# Fitting a nanobody to an MGMT family protein

A lone cysteine, the only one in the target's sequence, sits in a loop at the site explored here, among leucines, glutamates and glutamines. The target is an MGMT family protein from Bacillota, possibly just one domain of it, and the binder is a nanobody. All structures and binding effects here are computed predictions, not laboratory measurements.

The target: MEPKNPSEPSFAQRVEEALLQVPPGRVVTYGGLALLAGRPRAARAVGMLMARNPYGELLPCHRVVSASGELSSRSFRQEQARRLRAEGVEVVDFHVDLSRYGWDGRSRS

The starting nanobody: EVQLVESGGGLVQTGDSLRLSCAASGSVLSTNLVAWFRQAPGKQRELVARVSRSDVIDYADFAKVRFTISRDTAKQTVYLQMSSLRPEDTAVYYCAVSVRGKTYWGQGTQVTVSS

Structure prediction before any mutation:
């Protein structure tokens, strides 16, 4: 059994780092982000983390949508739609087509 | 409760360099995501650069070559080194930090680049 690295990132830090990897023009679901952060069943915890940052300016929270592609916060969804459209994402009735815009965790680097 | 103070702004000429500083009380800048934003007159505030808790850095396209964000954990200070400044860089520059999901903003420091 290997000891834990004392600088190992927390789940919240892994969610932030995964979110920063989502490229402009792509979206990820709460469940997809939880998977990328190493806890695939933690979609609700991801949702709670995103709700605590109502300004997506510091993190690209606007790129996170529900499993159906719905924009995630009624108080934010108009601004979210505007930011997504500026990145070339088609948003219709606060909905994004995940087959076209979903990001599967592959790095563009 | 979090107070941020930007400094280092001023009037400079095209081609000059300028170093902005952001200071905060406590250990806030060494343990959280920190970013620089700017707002030119009549424009919306836009991201310049950010550094994550794990020191992953991201730049806006206009800043990638000419600007460098860095963090000094000993001084609890975050810097924005700007080089090859242009008149379009004229703006108020703001430091921001995310603490437990809440964003705190400084008052801003003015940068004016004359031709």
């Amino acid at each position: 059994m290997e000891p834990k690295n004392p600088s190992e990132p927390s789940f919240a830090q892994r969610v932030e780092e995964a979110l920063l990897q989502v490229p402009p023009g792509r979206v990820v679901t709460y469940g997809g982000l939880a998977l990328l952060a190493g806890r695939p069943r933690a979609a609700r915890a991801v949702g709670m983390l995103m709700a605590r940052n109502p300004y997506g300016e510091l993190l690209p929270c606007h790129r996170v949508v529900s499993a159906s592609g719905e924009l995630s916060s009624r108080s934010f969804r108009q601004e979210q739609a505007r930011r997504l459209r500026a990145e070339g994402v088609e948003v219709v009735d606060f909905h994004v087509d995940l087959s076209r815009y979903g990001w599967d965790g592959r790095s563009r680097s | 409760e979090v107070q941020l103070v930007e400094s280092g702004g001023g009037l400079v000429q095209t081609g000059d360099s300028l170093r902005l500083s952001c200071a905060a009380s406590g250990s806030v800048l060494s343990t959280n995501l920190v970013a620089w934003f700017r707002q030119a007159p009549g424009k919306q505030r836009e991201l310049v650069a950010r550094v994550s808790r794990s020191d992953v850095i991201d730049y806006a396209d206009f800043a990638k070559v000419r600007f460098t964000i860095s963090r000094d954990t000993a001084k609890q200070t975050v810097y924005l080194q700007m080089s090859s400044l242009r008149p379009e860089d004229t703006a108020v520059y703001y430091c921001a930090v995310s603490v437990r999901g809440k964003t705190y903003w400084g008052q801003g420091t003015q940068v004016t680049v004359s031709s």

Residues are numbered sequentially along each chain, without an antibody numbering scheme. The nanobody's binding loops are CDR1, CDR2 and CDR3. The starting design cannot be placed on the target with confidence, and each trial builds on the best design so far.

## Leu33→Trp + Arg50→Tyr + Arg100→Asp

What comes of one change in each binding loop? This design scores below the start. Two aromatic rings arrive, in CDR1 and CDR2, and a charge is reversed in CDR3. Neither version has a dependable pose, so contacts cannot explain the drop, and the changes are discarded.

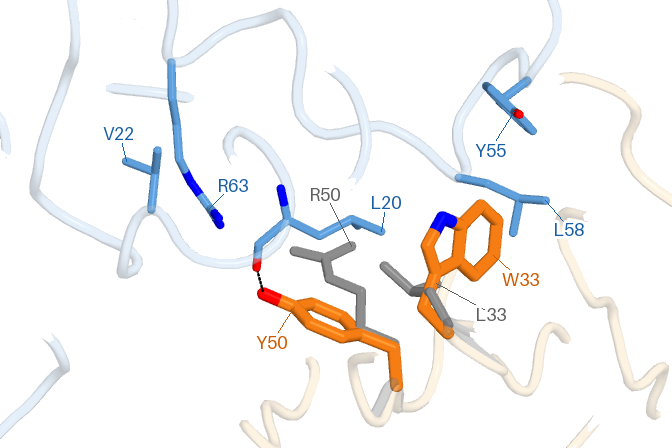
Leu33→Trp and Arg50→Tyr near target Leu20, Tyr55 and Leu58, with the old binder overlaid on the new pose, old side chains gray, new ones orange and target residues blue. Throughout, dashed lines are the polar contacts of just the one model drawn; the description keeps to bonds found in a majority of the models.

## Gly101→Asp

Does an acid suit this CDR3 position? Gly101→Asp also scores below the start. It trades a flexible glycine for a negative charge, but the placement remains too uncertain to say why that hurts. Glycine stays.

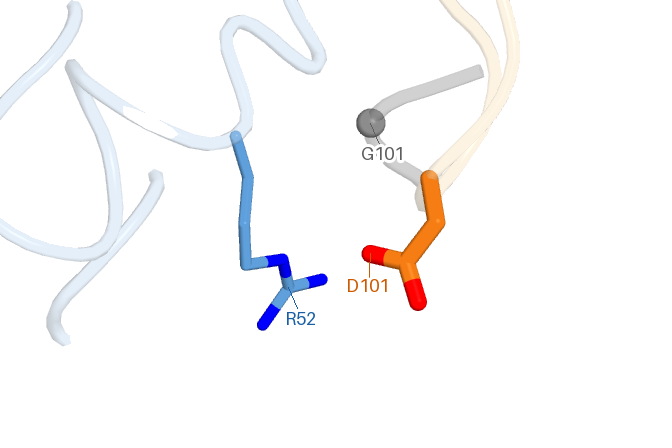
Gly101→Asp near target Arg52, with the old binder overlaid on the new pose.

## Thr31→Gln

How does a longer polar side chain fare in CDR1? Thr31→Gln scores about level with the start. The model now shows a hydrogen bond from the backbone of Gln31 to the target's Gln13, but a backbone bond says little about which side chain belongs here. The change is not kept.

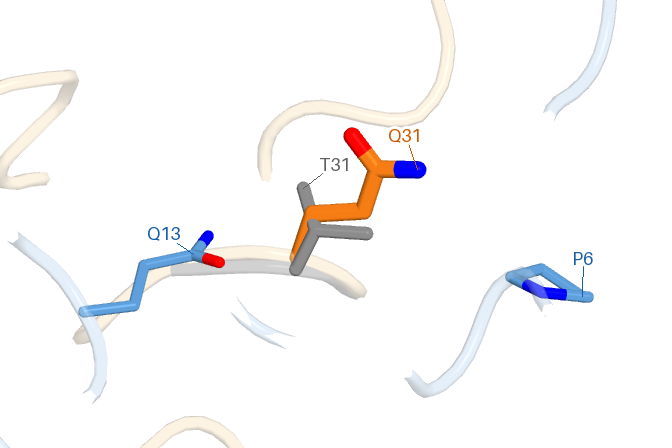
Thr31→Gln with target Pro6 and Gln13, the old binder overlaid on the new pose.

## Val56→Ile

Can one extra carbon in CDR2 matter? Val56→Ile scores above the start and becomes the best design so far. There is now a credible pose, in which Ile56 rests against Gln21 on a target helix. Isoleucine keeps valine's branched shape while reaching a little farther, plausibly enough to meet the nonpolar stretch of the glutamine side chain.

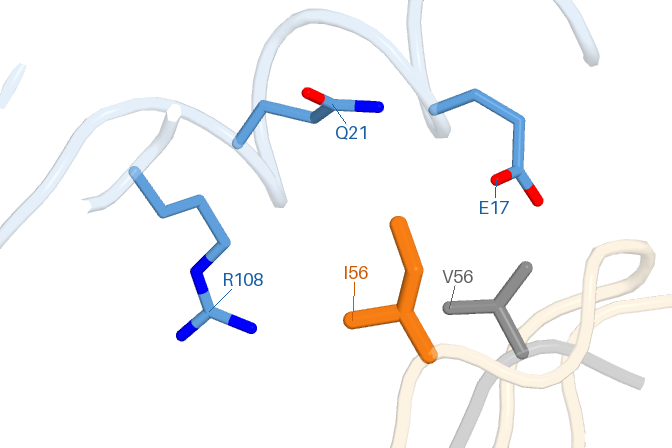
Val56→Ile with target Glu17, Gln21 and Arg108.

## Thr31→Gly + Arg50→Ser + Gly101→Ser

What happens with small residues at these three positions? The design scores far below the best so far and is dropped. Beforehand, Thr31 bonds through its backbone to the target's Gln13, Arg50 lies against Leu20, and Gly101 only grazes Glu16 and Arg52. Afterwards, no reliable pose remains. Serine cannot cover a leucine as arginine's long stem can, but any of the three changes could be responsible.

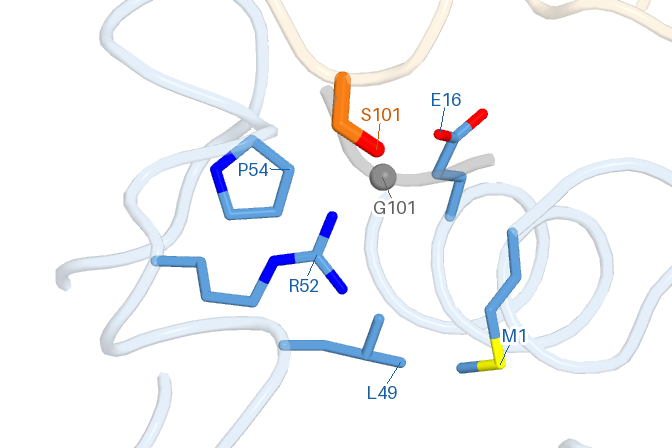
Gly101→Ser with target Glu16, Leu49 and Arg52.

## Arg100→Tyr

Is an aromatic ring useful here in CDR3? Arg100→Tyr scores roughly even with the best design so far. Arg100 has no consistent partner, whereas Tyr100 leans on the target's Ser10, and the nanobody's Arg53 gains a contact with Gln13. Extra touches evidently need not improve predicted binding, and arginine stays.

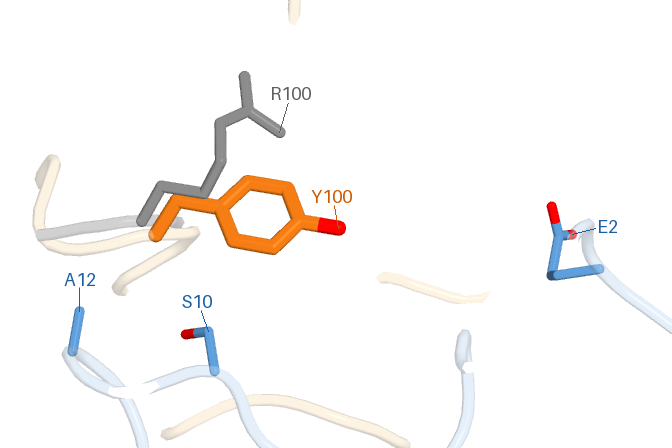
Arg100→Tyr with target Glu2, Ser10 and Ala12.

## Ile56→Trp

What about a much larger side chain at position 56? Ile56→Trp scores below the best design so far. The packing against the target's Gln21 gives way to an uncertain pose. With valine and tryptophan both trailing isoleucine, this spot seems to need a particular size and shape. Ile56 is retained.

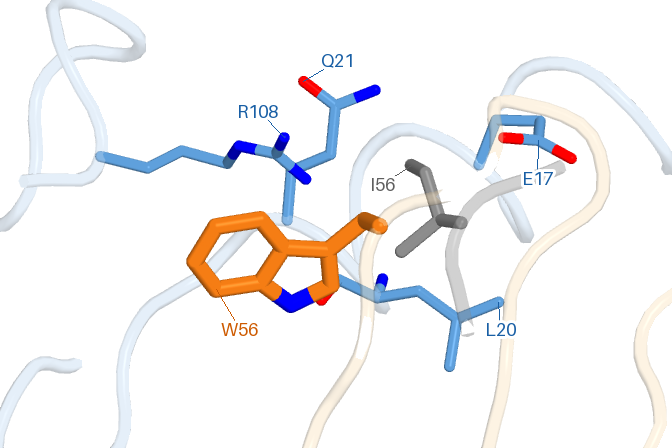
Ile56→Trp with target Glu17, Leu20, Gln21 and Arg108.

## Asp58→Asn

Can an amide stand in for this CDR2 acid? Asp58→Asn scores below the best design so far and is set aside. Asp58 forms a salt bridge with the target's Arg108, and with asparagine the nanobody no longer docks convincingly. The two side chains are nearly the same shape, which points to the negative charge as the useful feature.

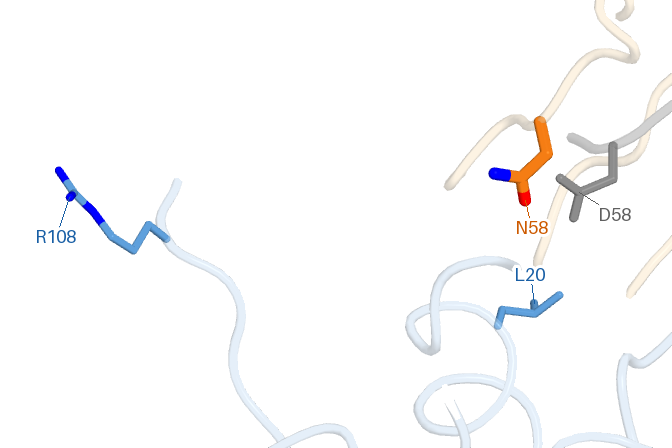
Asp58→Asn with target Leu20 and Arg108.

## Ser54→Ile + Ile56→Val + Gly101→Ser

How do two CDR2 changes combine with a serine in CDR3? Together they score far below the best design so far, and none is kept. The pose becomes doubtful, along with Ser54's hydrogen bond to the target's Glu17, Ile56's packing on Gln21 and Gly101's faint contacts. Isoleucine has no hydroxyl to offer Glu17, and valine undoes an earlier gain, so there are several possible causes.

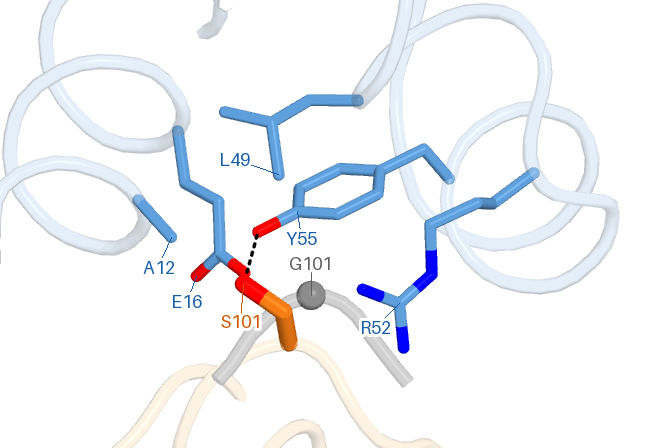
Gly101→Ser with target Ala12, Glu16, Leu49 and Arg52.

## Asn32→Pro + Asp58→Tyr + Thr103→Val

What if three polar residues, one per loop, become more hydrophobic? The result scores far below the best design so far and is discarded. Asn32 had been hydrogen bonding to the target's Gln13, Asp58 pairing with Arg108, and Thr103 touching Leu58. The new design has no trustworthy placement. Proline cannot donate a hydrogen bond and tyrosine lacks the charge for a salt bridge, though their separate effects are unknown.

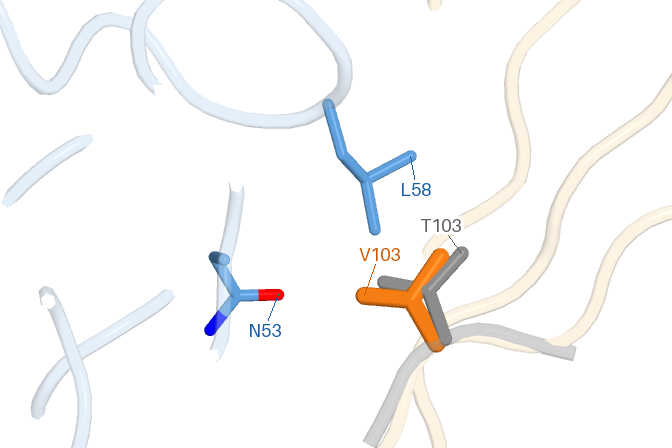
Thr103→Val with target Asn53 and Leu58.

## Asn32→Gln

Does the length of this CDR1 amide matter? Asn32→Gln scores below the best design so far, so asparagine stays. Asn32 hydrogen bonds to the target's Gln13, while the glutamine version has no settled pose. The chemical group is the same, suggesting that the extra carbon puts it in a less useful place.

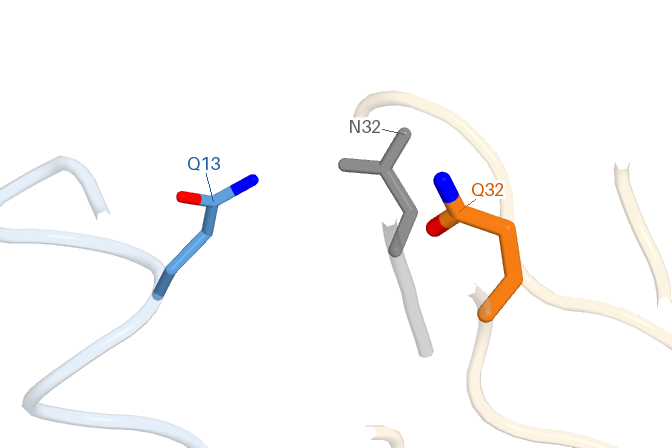
Asn32→Gln with target Gln13.

## Ser54→Asn

Can another hydrogen bond donor replace this CDR2 serine? Ser54→Asn scores below the best design so far and is not adopted. Serine bonds to the target's Glu17, and asparagine could in principle do likewise, yet the pose turns uncertain. The spacing may suit only a short hydroxyl side chain.

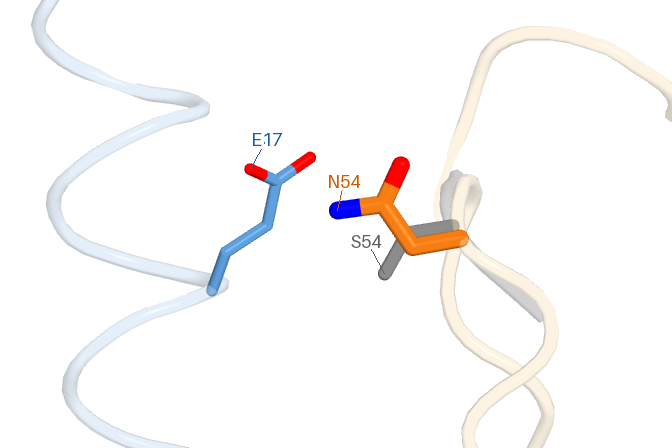
Ser54→Asn with target Glu17.

## Ser52→His

How does histidine do two residues earlier? Ser52→His scores far below the best design so far, the steepest kind of drop seen from a single change. Ser52 also hydrogen bonds to the target's Glu17, and its replacement leaves no credible docking. A rigid ring probably crowds the place where CDR2 meets the helix. Serine remains.

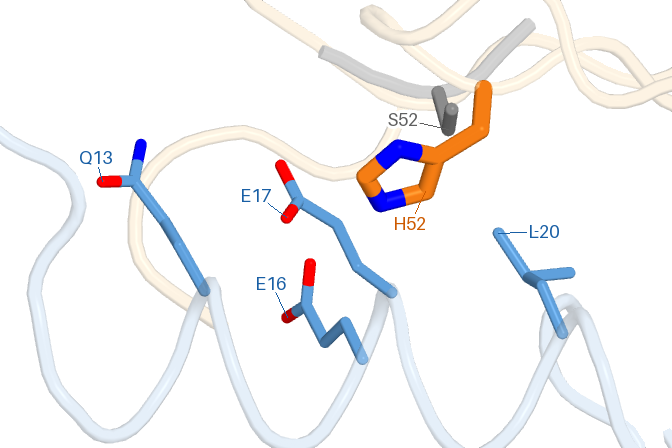
Ser52→His with target Gln13, Glu16, Glu17 and Leu20.

## Ser54→Asp + Arg100→Gly + Lys102→Thr

What does shifting the nanobody toward negative charge do? This trio scores below the best design so far, loses the reliable pose and is dropped. Neither Arg100 nor Lys102 in CDR3 had a lasting target contact, but Ser54 had its bond to Glu17. An aspartate there would be expected to repel the glutamate, making it the likeliest cause, though it is not tested alone.

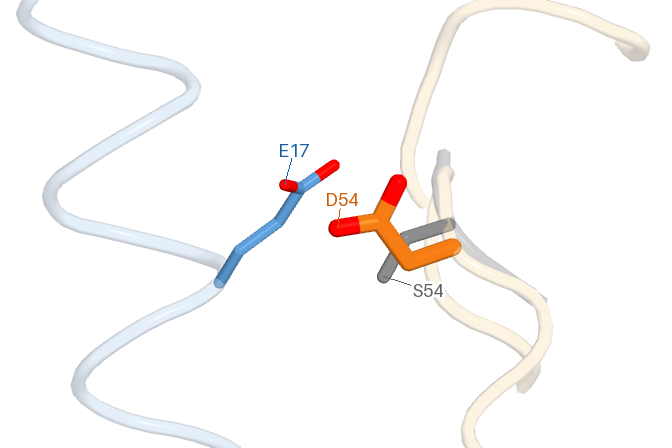
Ser54→Asp with target Glu17.

## Thr31→Gln + Leu33→Thr + Arg100→Gly

How do two CDR1 changes fare alongside a glycine in CDR3? The combination scores above the best design so far, and all three changes carry forward. Gln31 preserves the backbone bond to the target's Gln13. Thr33 still packs against Leu20 and Leu58, but gives up Leu33's contact with Leu59. Gly100 gains a backbone hydrogen bond to the target's Arg52, where Arg100 had no steady partner.

Glycine may let the loop bend closer while removing a positive charge near Arg52. Still, no change can take sole credit: Gln31 alone made little difference on the starting design, and Gly100 was also part of the previous, lower-scoring trio.

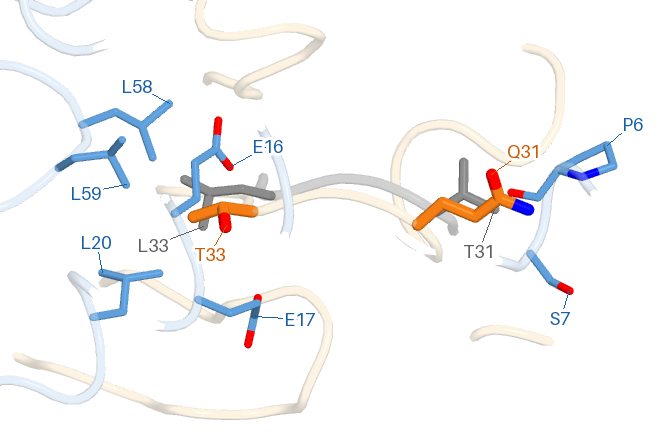
Leu33→Thr and Thr31→Gln with target Pro6, Glu16, Leu20, Leu58 and Leu59.

## Gly101→Phe

What does a large nonpolar ring do at position 101? Gly101→Phe scores far above the best design so far and is kept. Glycine merely brushes the target's Glu16, Arg52 and Asn53. Phenylalanine nestles against Val15, Glu16, Leu19, Leu49, Met50, Leu59 and the lone cysteine, Cys61.

These mostly nonpolar residues appear to form a pocket that glycine leaves empty. Burying a ring there would explain the predicted gain, and fits the poorer showing of aspartate and of the combinations containing serine, although those were tried on earlier designs.

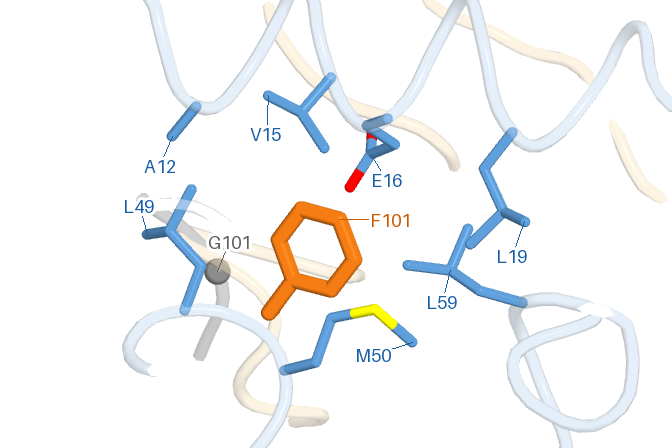
Gly101→Phe with target Val15, Glu16, Leu19, Leu49, Met50 and Leu59.

## The overall best design

The best design carries Thr31→Gln + Leu33→Thr + Val56→Ile + Arg100→Gly + Gly101→Phe. It scores far above the start, and its interface is predicted with confidence.

Its sequence: EVQLVESGGGLVQTGDSLRLSCAASGSVLSQNTVAWFRQAPGKQRELVARVSRSDIIDYADFAKVRFTISRDTAKQTVYLQMSSLRPEDTAVYYCAVSVGFKTYWGQGTQVTVSS

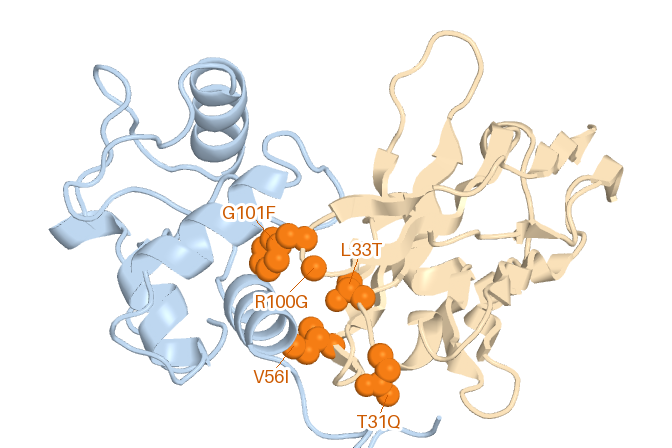
The whole final complex, with the target pale blue, the binder pale orange and side chains that differ from the start as orange spheres.

## What this target wants

The predictions favor a hydrophobic anchor surrounded by closely fitted polar contacts. The anchor is the nanobody's Phe101, in the pocket between the target's helices and the loop bearing Leu59 and Cys61. Beside it, Gly100 offers its backbone to the target's Arg52.

Along the helix, the predictions favor small hydroxyl side chains facing the target's glutamates: Ser52 and Ser54 for Glu17, and Thr33 and Ser98 for Glu16. The nanobody also does best with a short amide at 32, a medium branched hydrophobe at 56 against Gln21, and an acid at 58 opposite Arg108.

The target's Leu58 is covered by the nanobody's Thr33, Ala35, Phe37, Arg50, Ser98 and Thr103, and framework Arg45 forms a salt bridge with Glu57. These contacts appear in the final model, but their individual worth is untested.

The predictions argue against enlarging the serines at 52 and 54, lengthening the amide at 32, shrinking Ile56 or swelling it to tryptophan, neutralizing Asp58, or putting an acid at 101. Added bulk is favored where the target has a nonpolar hollow to receive it.